# Substitutions in a minibinder against a CRM domain-containing protein

Target, a CRM domain-containing protein from Betaproteobacteria: MKSLSSAERRLLKARAHALRPVVTVGNQRLSASLLKEIETSLRAHDLIKIRVTGDDRDLRQAVLGEICNRTGASPVQHIGKILVVYRENTEPPAPAPKKRAVRKQPRRAKRSFQNT

Starting minibinder, 65 residues: SDEELYAITSAFYAENDGGSVEEKERIFRRFYNEAVRRGNERAVRVFRALYELLKEDWEEERRRQ

The site centres on the target helix running from D58 to R70, with R9 and the strand around P75 nearby. The binder engages it through helix 1, including Y6 and Y13, and helix 3, including V46, A49, L50 and L53. All structures and binding effects here are computed estimates, presumably reasonable but not measured.

Mutant 1. V46R replaces a helix 3 valine that rests against target Q61. Of the two designs, the baseline is predicted to be by far the better binder. The mutant has no reliable bound arrangement, probably because a long, charged arginine fits poorly where a compact valine sat.

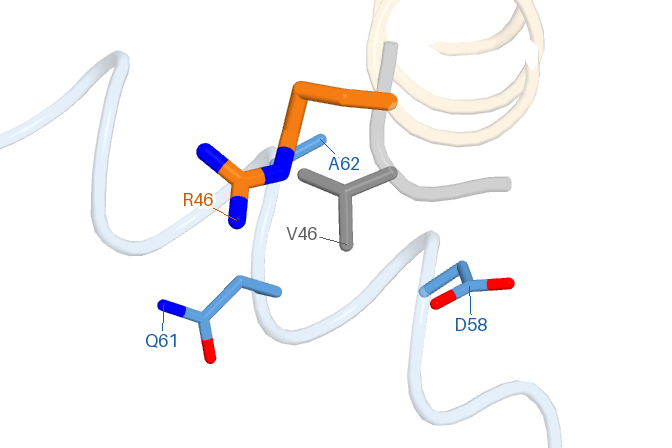
V46R near target D58, Q61 and A62, with the old side chain gray, the new one orange and target residues blue. The close-ups each come from a single predicted structure, whose polar contacts are dashed; the description keeps to bonds found in a majority of the models.

Mutant 2. L53D changes a helix 3 leucine that contacts target L59, A62 and V63. The complex is predicted to be looser than with the baseline. Its geometry is uncertain, but aspartate is presumably a poor cover for this nonpolar patch.

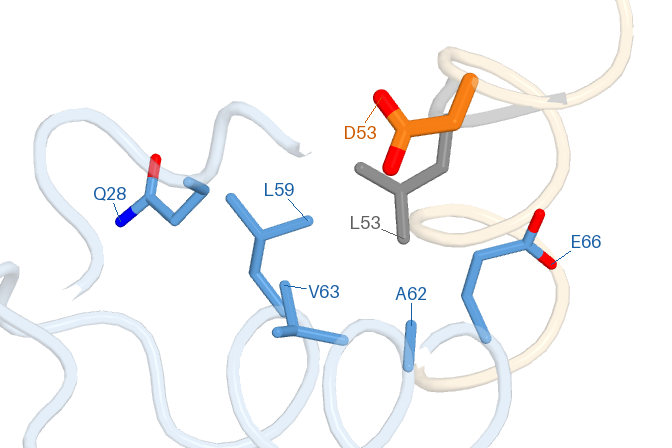
L53D, overlaid on the baseline pose, near target Q28, L59, A62, V63 and E66.

Mutant 3. R45K and A49I alter helix 3, where R45 lies against target D58 and A49 against target D58 and L59. Together they are predicted to be detrimental to binding. No dependable pose emerges. The branched isoleucine may crowd the target helix, although the two effects cannot be separated.

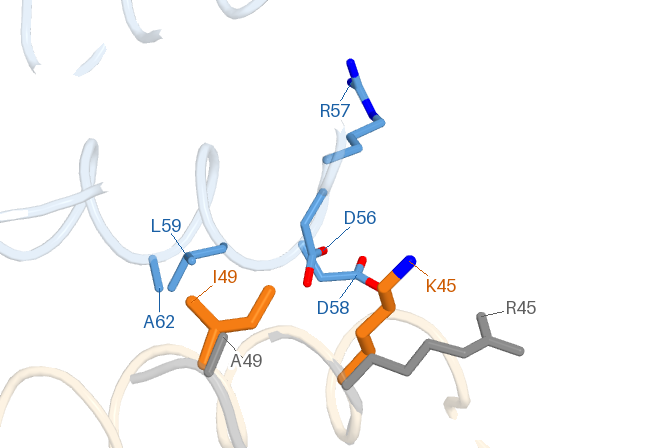
R45K and A49I, overlaid on the baseline pose, near target D56, R57, D58, L59 and A62.

Mutant 4. E56R reverses the charge of a helix 3 residue with no persistent target contact. With this substitution, the complex is expected to be much more stable, and the mutant becomes the baseline. The new arginine lies near target R29. Like charges ordinarily repel, so this contact does not explain the gain.

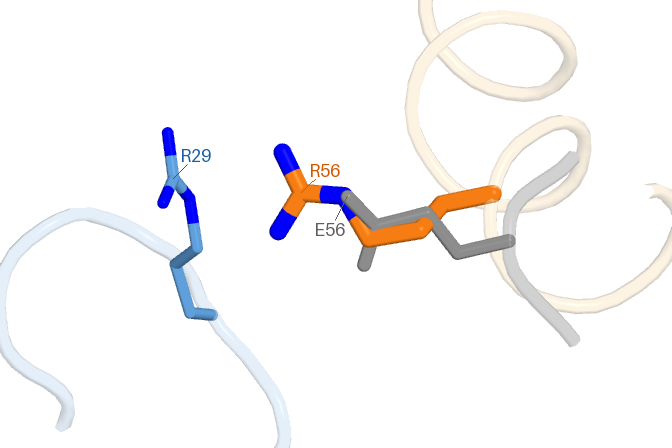
E56R near target R29.

Mutant 5. D17E and G19A change the loop after helix 1, where neither residue consistently touches the target. Predicted affinity increases over the baseline, and both substitutions are carried forward. The new residues also lack lasting target contacts. Replacing glycine may stiffen the loop, but neither substitution can be credited individually.

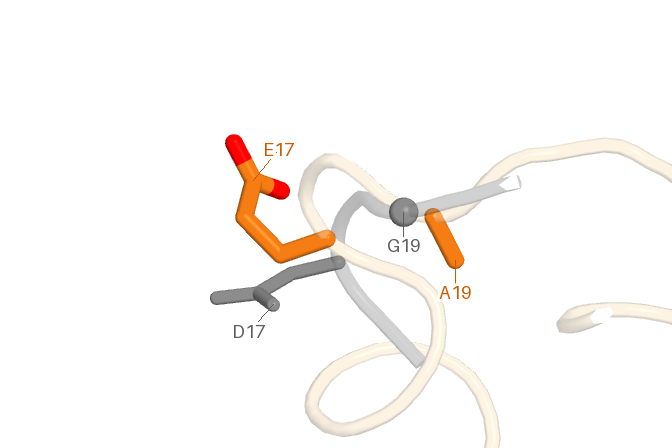
D17E and G19A, with no target residue near enough to be drawn.

Mutant 6. V46E puts an acid in place of the helix 3 valine beside target Q61. Between mutant and baseline, the prediction strongly favors the baseline. The mutant cannot be placed on the target with confidence. With both charges faring badly here, the position appears to need a compact, nonpolar side chain.

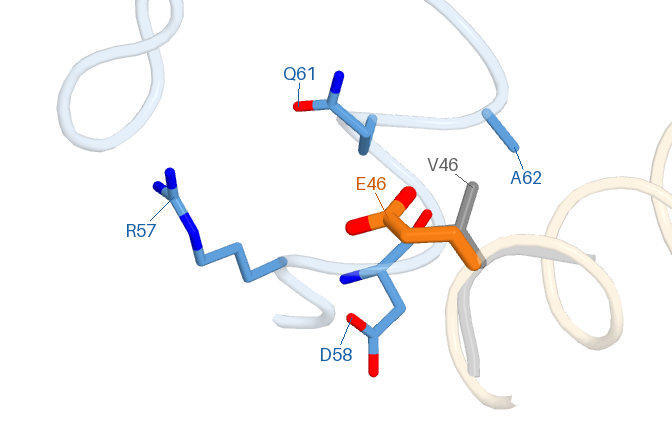
V46E, overlaid on the baseline pose, near target R57, D58, Q61 and A62.

Mutant 7. L54Y enlarges a helix 3 residue that only grazes target E66. The modelled complex is much looser than with the baseline. The tyrosine forms a hydrogen bond to target E66, but the binder shifts. Helix 1 gains contacts with target D58 and Q61, while losing the E3 salt bridge and Y6 packing with target R9, and the Y13 hydrogen bond to target E66. Accommodating the ring may cost more than its new bond returns.

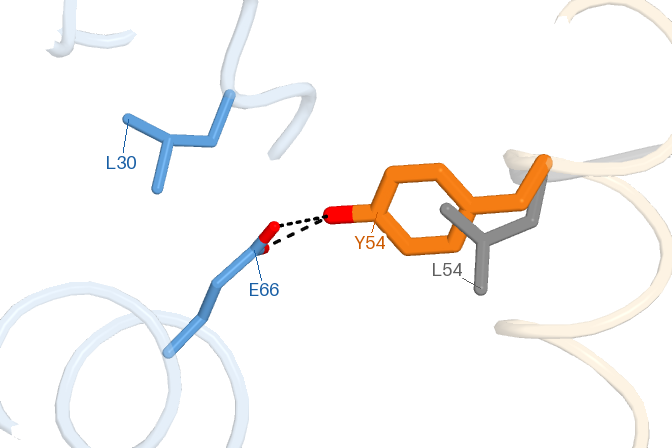
L54Y near target L30 and E66, with the baseline binder overlaid on the new pose.

Mutant 8. R45N shortens a helix 3 residue that lies against target D58 and forms a salt bridge with it. The substitution is predicted to be roughly neutral for binding, and the baseline is retained. Asparagine keeps the packing and forms a hydrogen bond to target D58, which may stand in for the charge pair. Elsewhere, helix 1 gains contacts with target Q61 and G65, while binder E3 and Y6 lose interactions with target R9, and A49 with target D58.

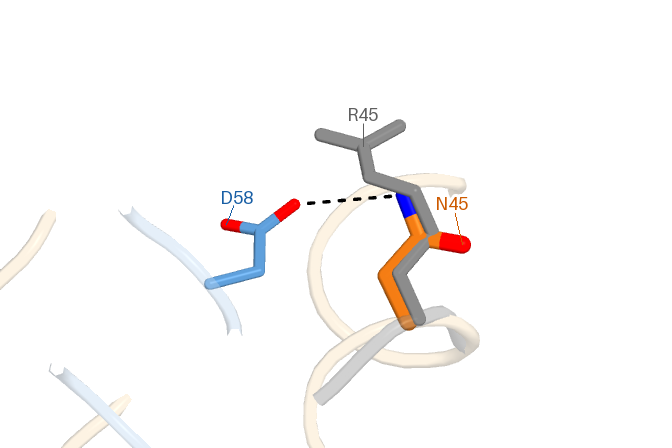
R45N near target D58, with the baseline binder overlaid on the new pose.

Mutant 9. Y13D removes a helix 1 tyrosine that covers target G65, E66 and N69 and forms a hydrogen bond to E66. The resulting complex is expected to be much less stable than with the baseline. No clear binding mode is found. Aspartate probably cannot span the same surface, and it would bring negative charge toward target E66.

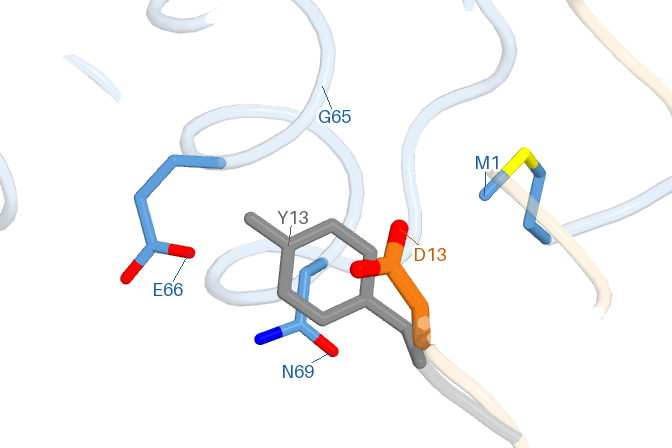
Y13D, overlaid on the baseline pose, near target M1, G65, E66 and N69.

Mutant 10. R56E returns the helix 3 arginine near target R29 to glutamate. Computed affinity decreases relative to the baseline, even though the glutamate forms a salt bridge with R29. Binder D2 and R42 gain contacts, while Y6, A49 and L53 each lose some packing. The result agrees with mutant 4, although the local charges explain neither outcome.

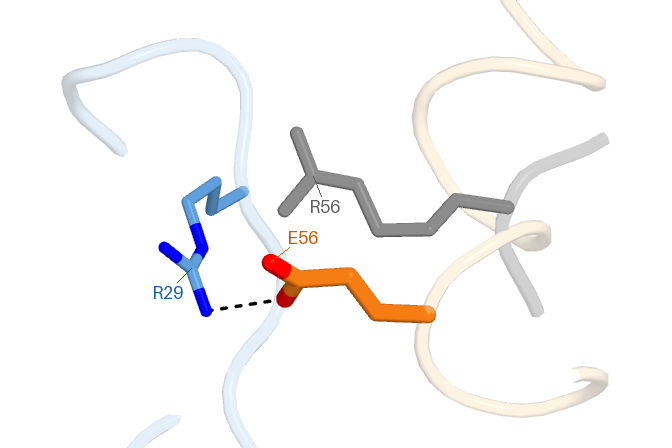
R56E near target R29.

Mutant 11. E3H and L53D change both contact helices: E3 forms a salt bridge with target R9, and L53 now rests on target A62, V63 and E66. The better predicted binder, by a wide margin, is the baseline. The pose moves, leaving H3 brushing target Q61 and D53 in a salt bridge with target R29. Binder D2 and L5 make new contacts, but Y6 and Y13 lose some of theirs. Lost nonpolar packing at position 53 probably contributes, given mutant 2, while the share of E3H is unknown.

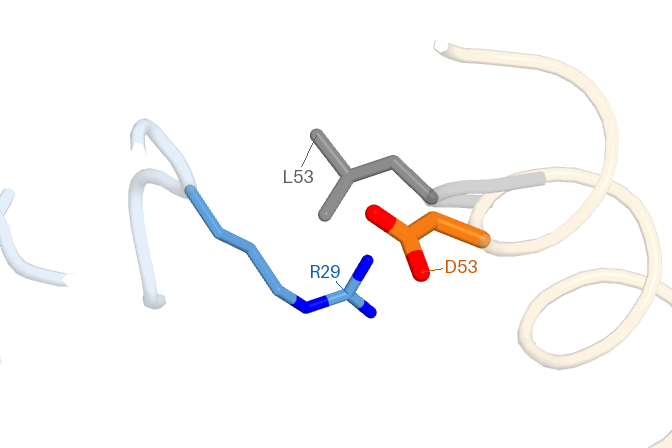
L53D near target R29, with the baseline binder overlaid on the new pose.

Mutant 12. L54M exchanges the helix 3 leucine at the edge of target E66 for another nonpolar residue. The complex is predicted to be far looser than with the baseline. Methionine makes the same marginal contact, so the interface offers no explanation. Taken with L54Y, this suggests that the shape of leucine may matter for the binder's own packing.

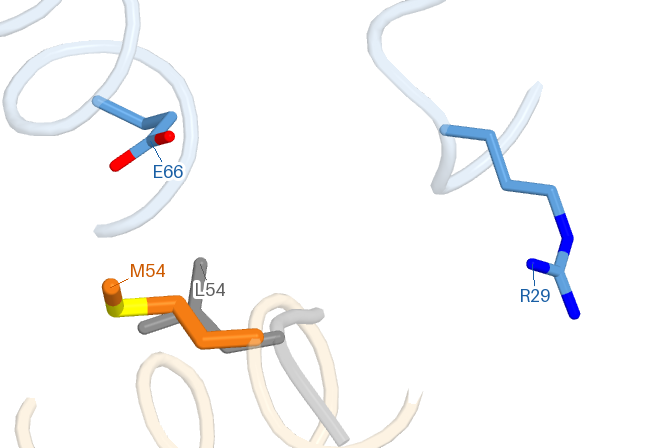
L54M near target R29 and E66.

Mutant 13. Y6L replaces the helix 1 tyrosine that sits against target R9, L64 and P75. Applied to the baseline, it is predicted to be highly detrimental to binding. Leucine retains target L64 and P75 but not R9, and binder A49 loses contact with target D58. Mutant 8 tolerates both losses, so the broad aromatic ring itself may be what counts.

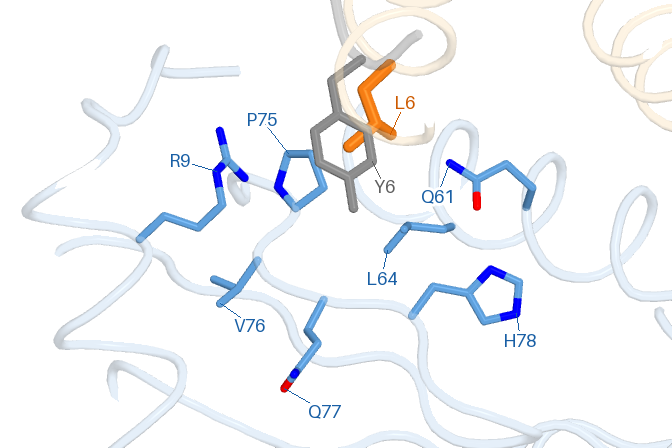
Y6L near target R9, Q61, L64 and P75 to H78.

Mutant 14. A49E introduces an acid where a helix 3 alanine meets target D58 and L59. If the baseline acquires it, the modelled complex becomes much less stable. No trustworthy pose is obtained. Glutamate is probably too large for this close approach, as isoleucine may be in mutant 3, and target D58 could also repel it.

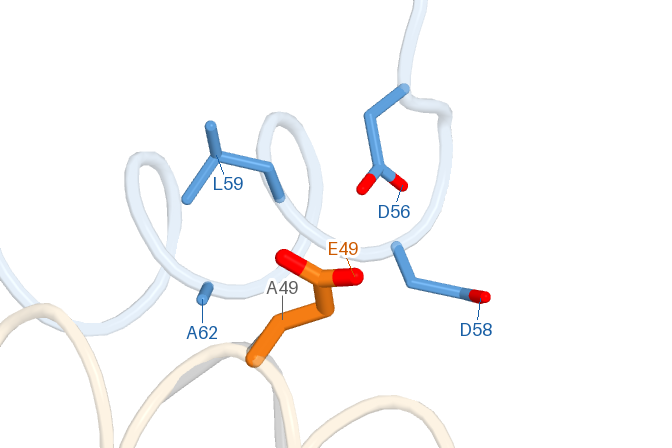
A49E, overlaid on the baseline pose, near target D56, D58, L59 and A62.

Mutant 15. Y6I and L54M alter the helix 1 tyrosine on target R9, L64 and P75 and the helix 3 leucine that skims target E66. Predicted affinity falls sharply from the baseline. I6 keeps only target L64 and P75, and M54 remains peripheral. Binder R42 and V46 gain contacts, while A49 loses target D58. L54M is damaging by itself, so the cost of Y6I is unresolved.

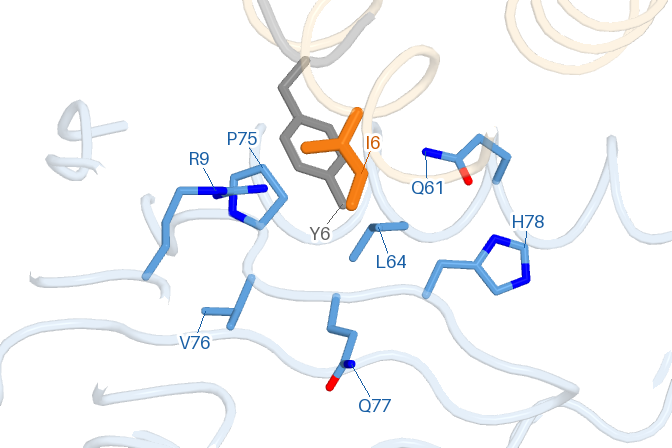
Y6I near target R9, Q61, L64 and P75 to H78.

Mutant 16. S10A removes the hydroxyl from a helix 1 serine in light contact with target M1. Of the two designs, the mutant is the better predicted binder, and it becomes the baseline. Alanine touches target M1 just as lightly, so the benefit may come from its greater tendency to form a helix.

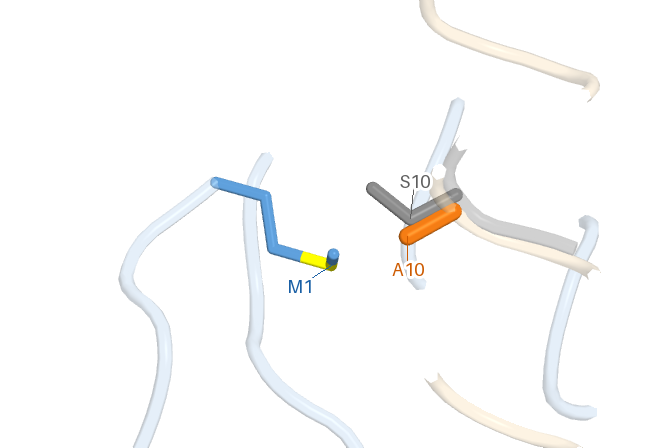
S10A near target M1.

The best design carries S10A, D17E, G19A and E56R. It has a confidently modelled interface and is predicted to bind much better than the starting minibinder.

Final sequence: SDEELYAITAAFYAENEGASVEEKERIFRRFYNEAVRRGNERAVRVFRALYELLKRDWEEERRRQ

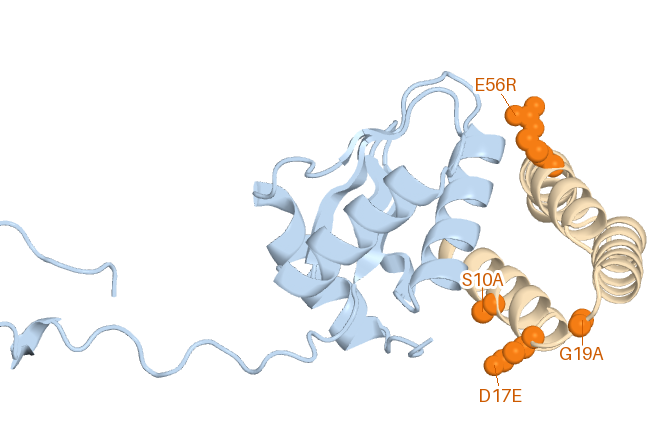
The final complex, with the target pale blue, the binder pale orange and the S10A, D17E, G19A and E56R side chains as orange spheres.

Against this target, the predictions favor two tyrosines on binder helix 1: Y6 against target R9, L64 and P75, and Y13 across target G65, E66 and N69. On helix 3 they favor a closely fitting nonpolar face, with V46 on target Q61, a small A49 on target D58 and L59, and L53 on target A62 and V63. Binder L50 on target A62 and E3 paired with target R9 add to the interface, though neither is tested alone. Position 45 accepts arginine or asparagine as a polar partner for target D58.

Around this core, the predictions favor binder R56, A10, L54 and the E17 and A19 pair, for reasons that direct contacts do not reveal. They disfavor either charge at position 46, acids at 13, 49, 53 and 56, leucine in place of the ring at 6, and tyrosine or methionine at 54. A new hydrogen bond or salt bridge is not enough to raise predicted affinity in the mutants where existing packing is lost along with it.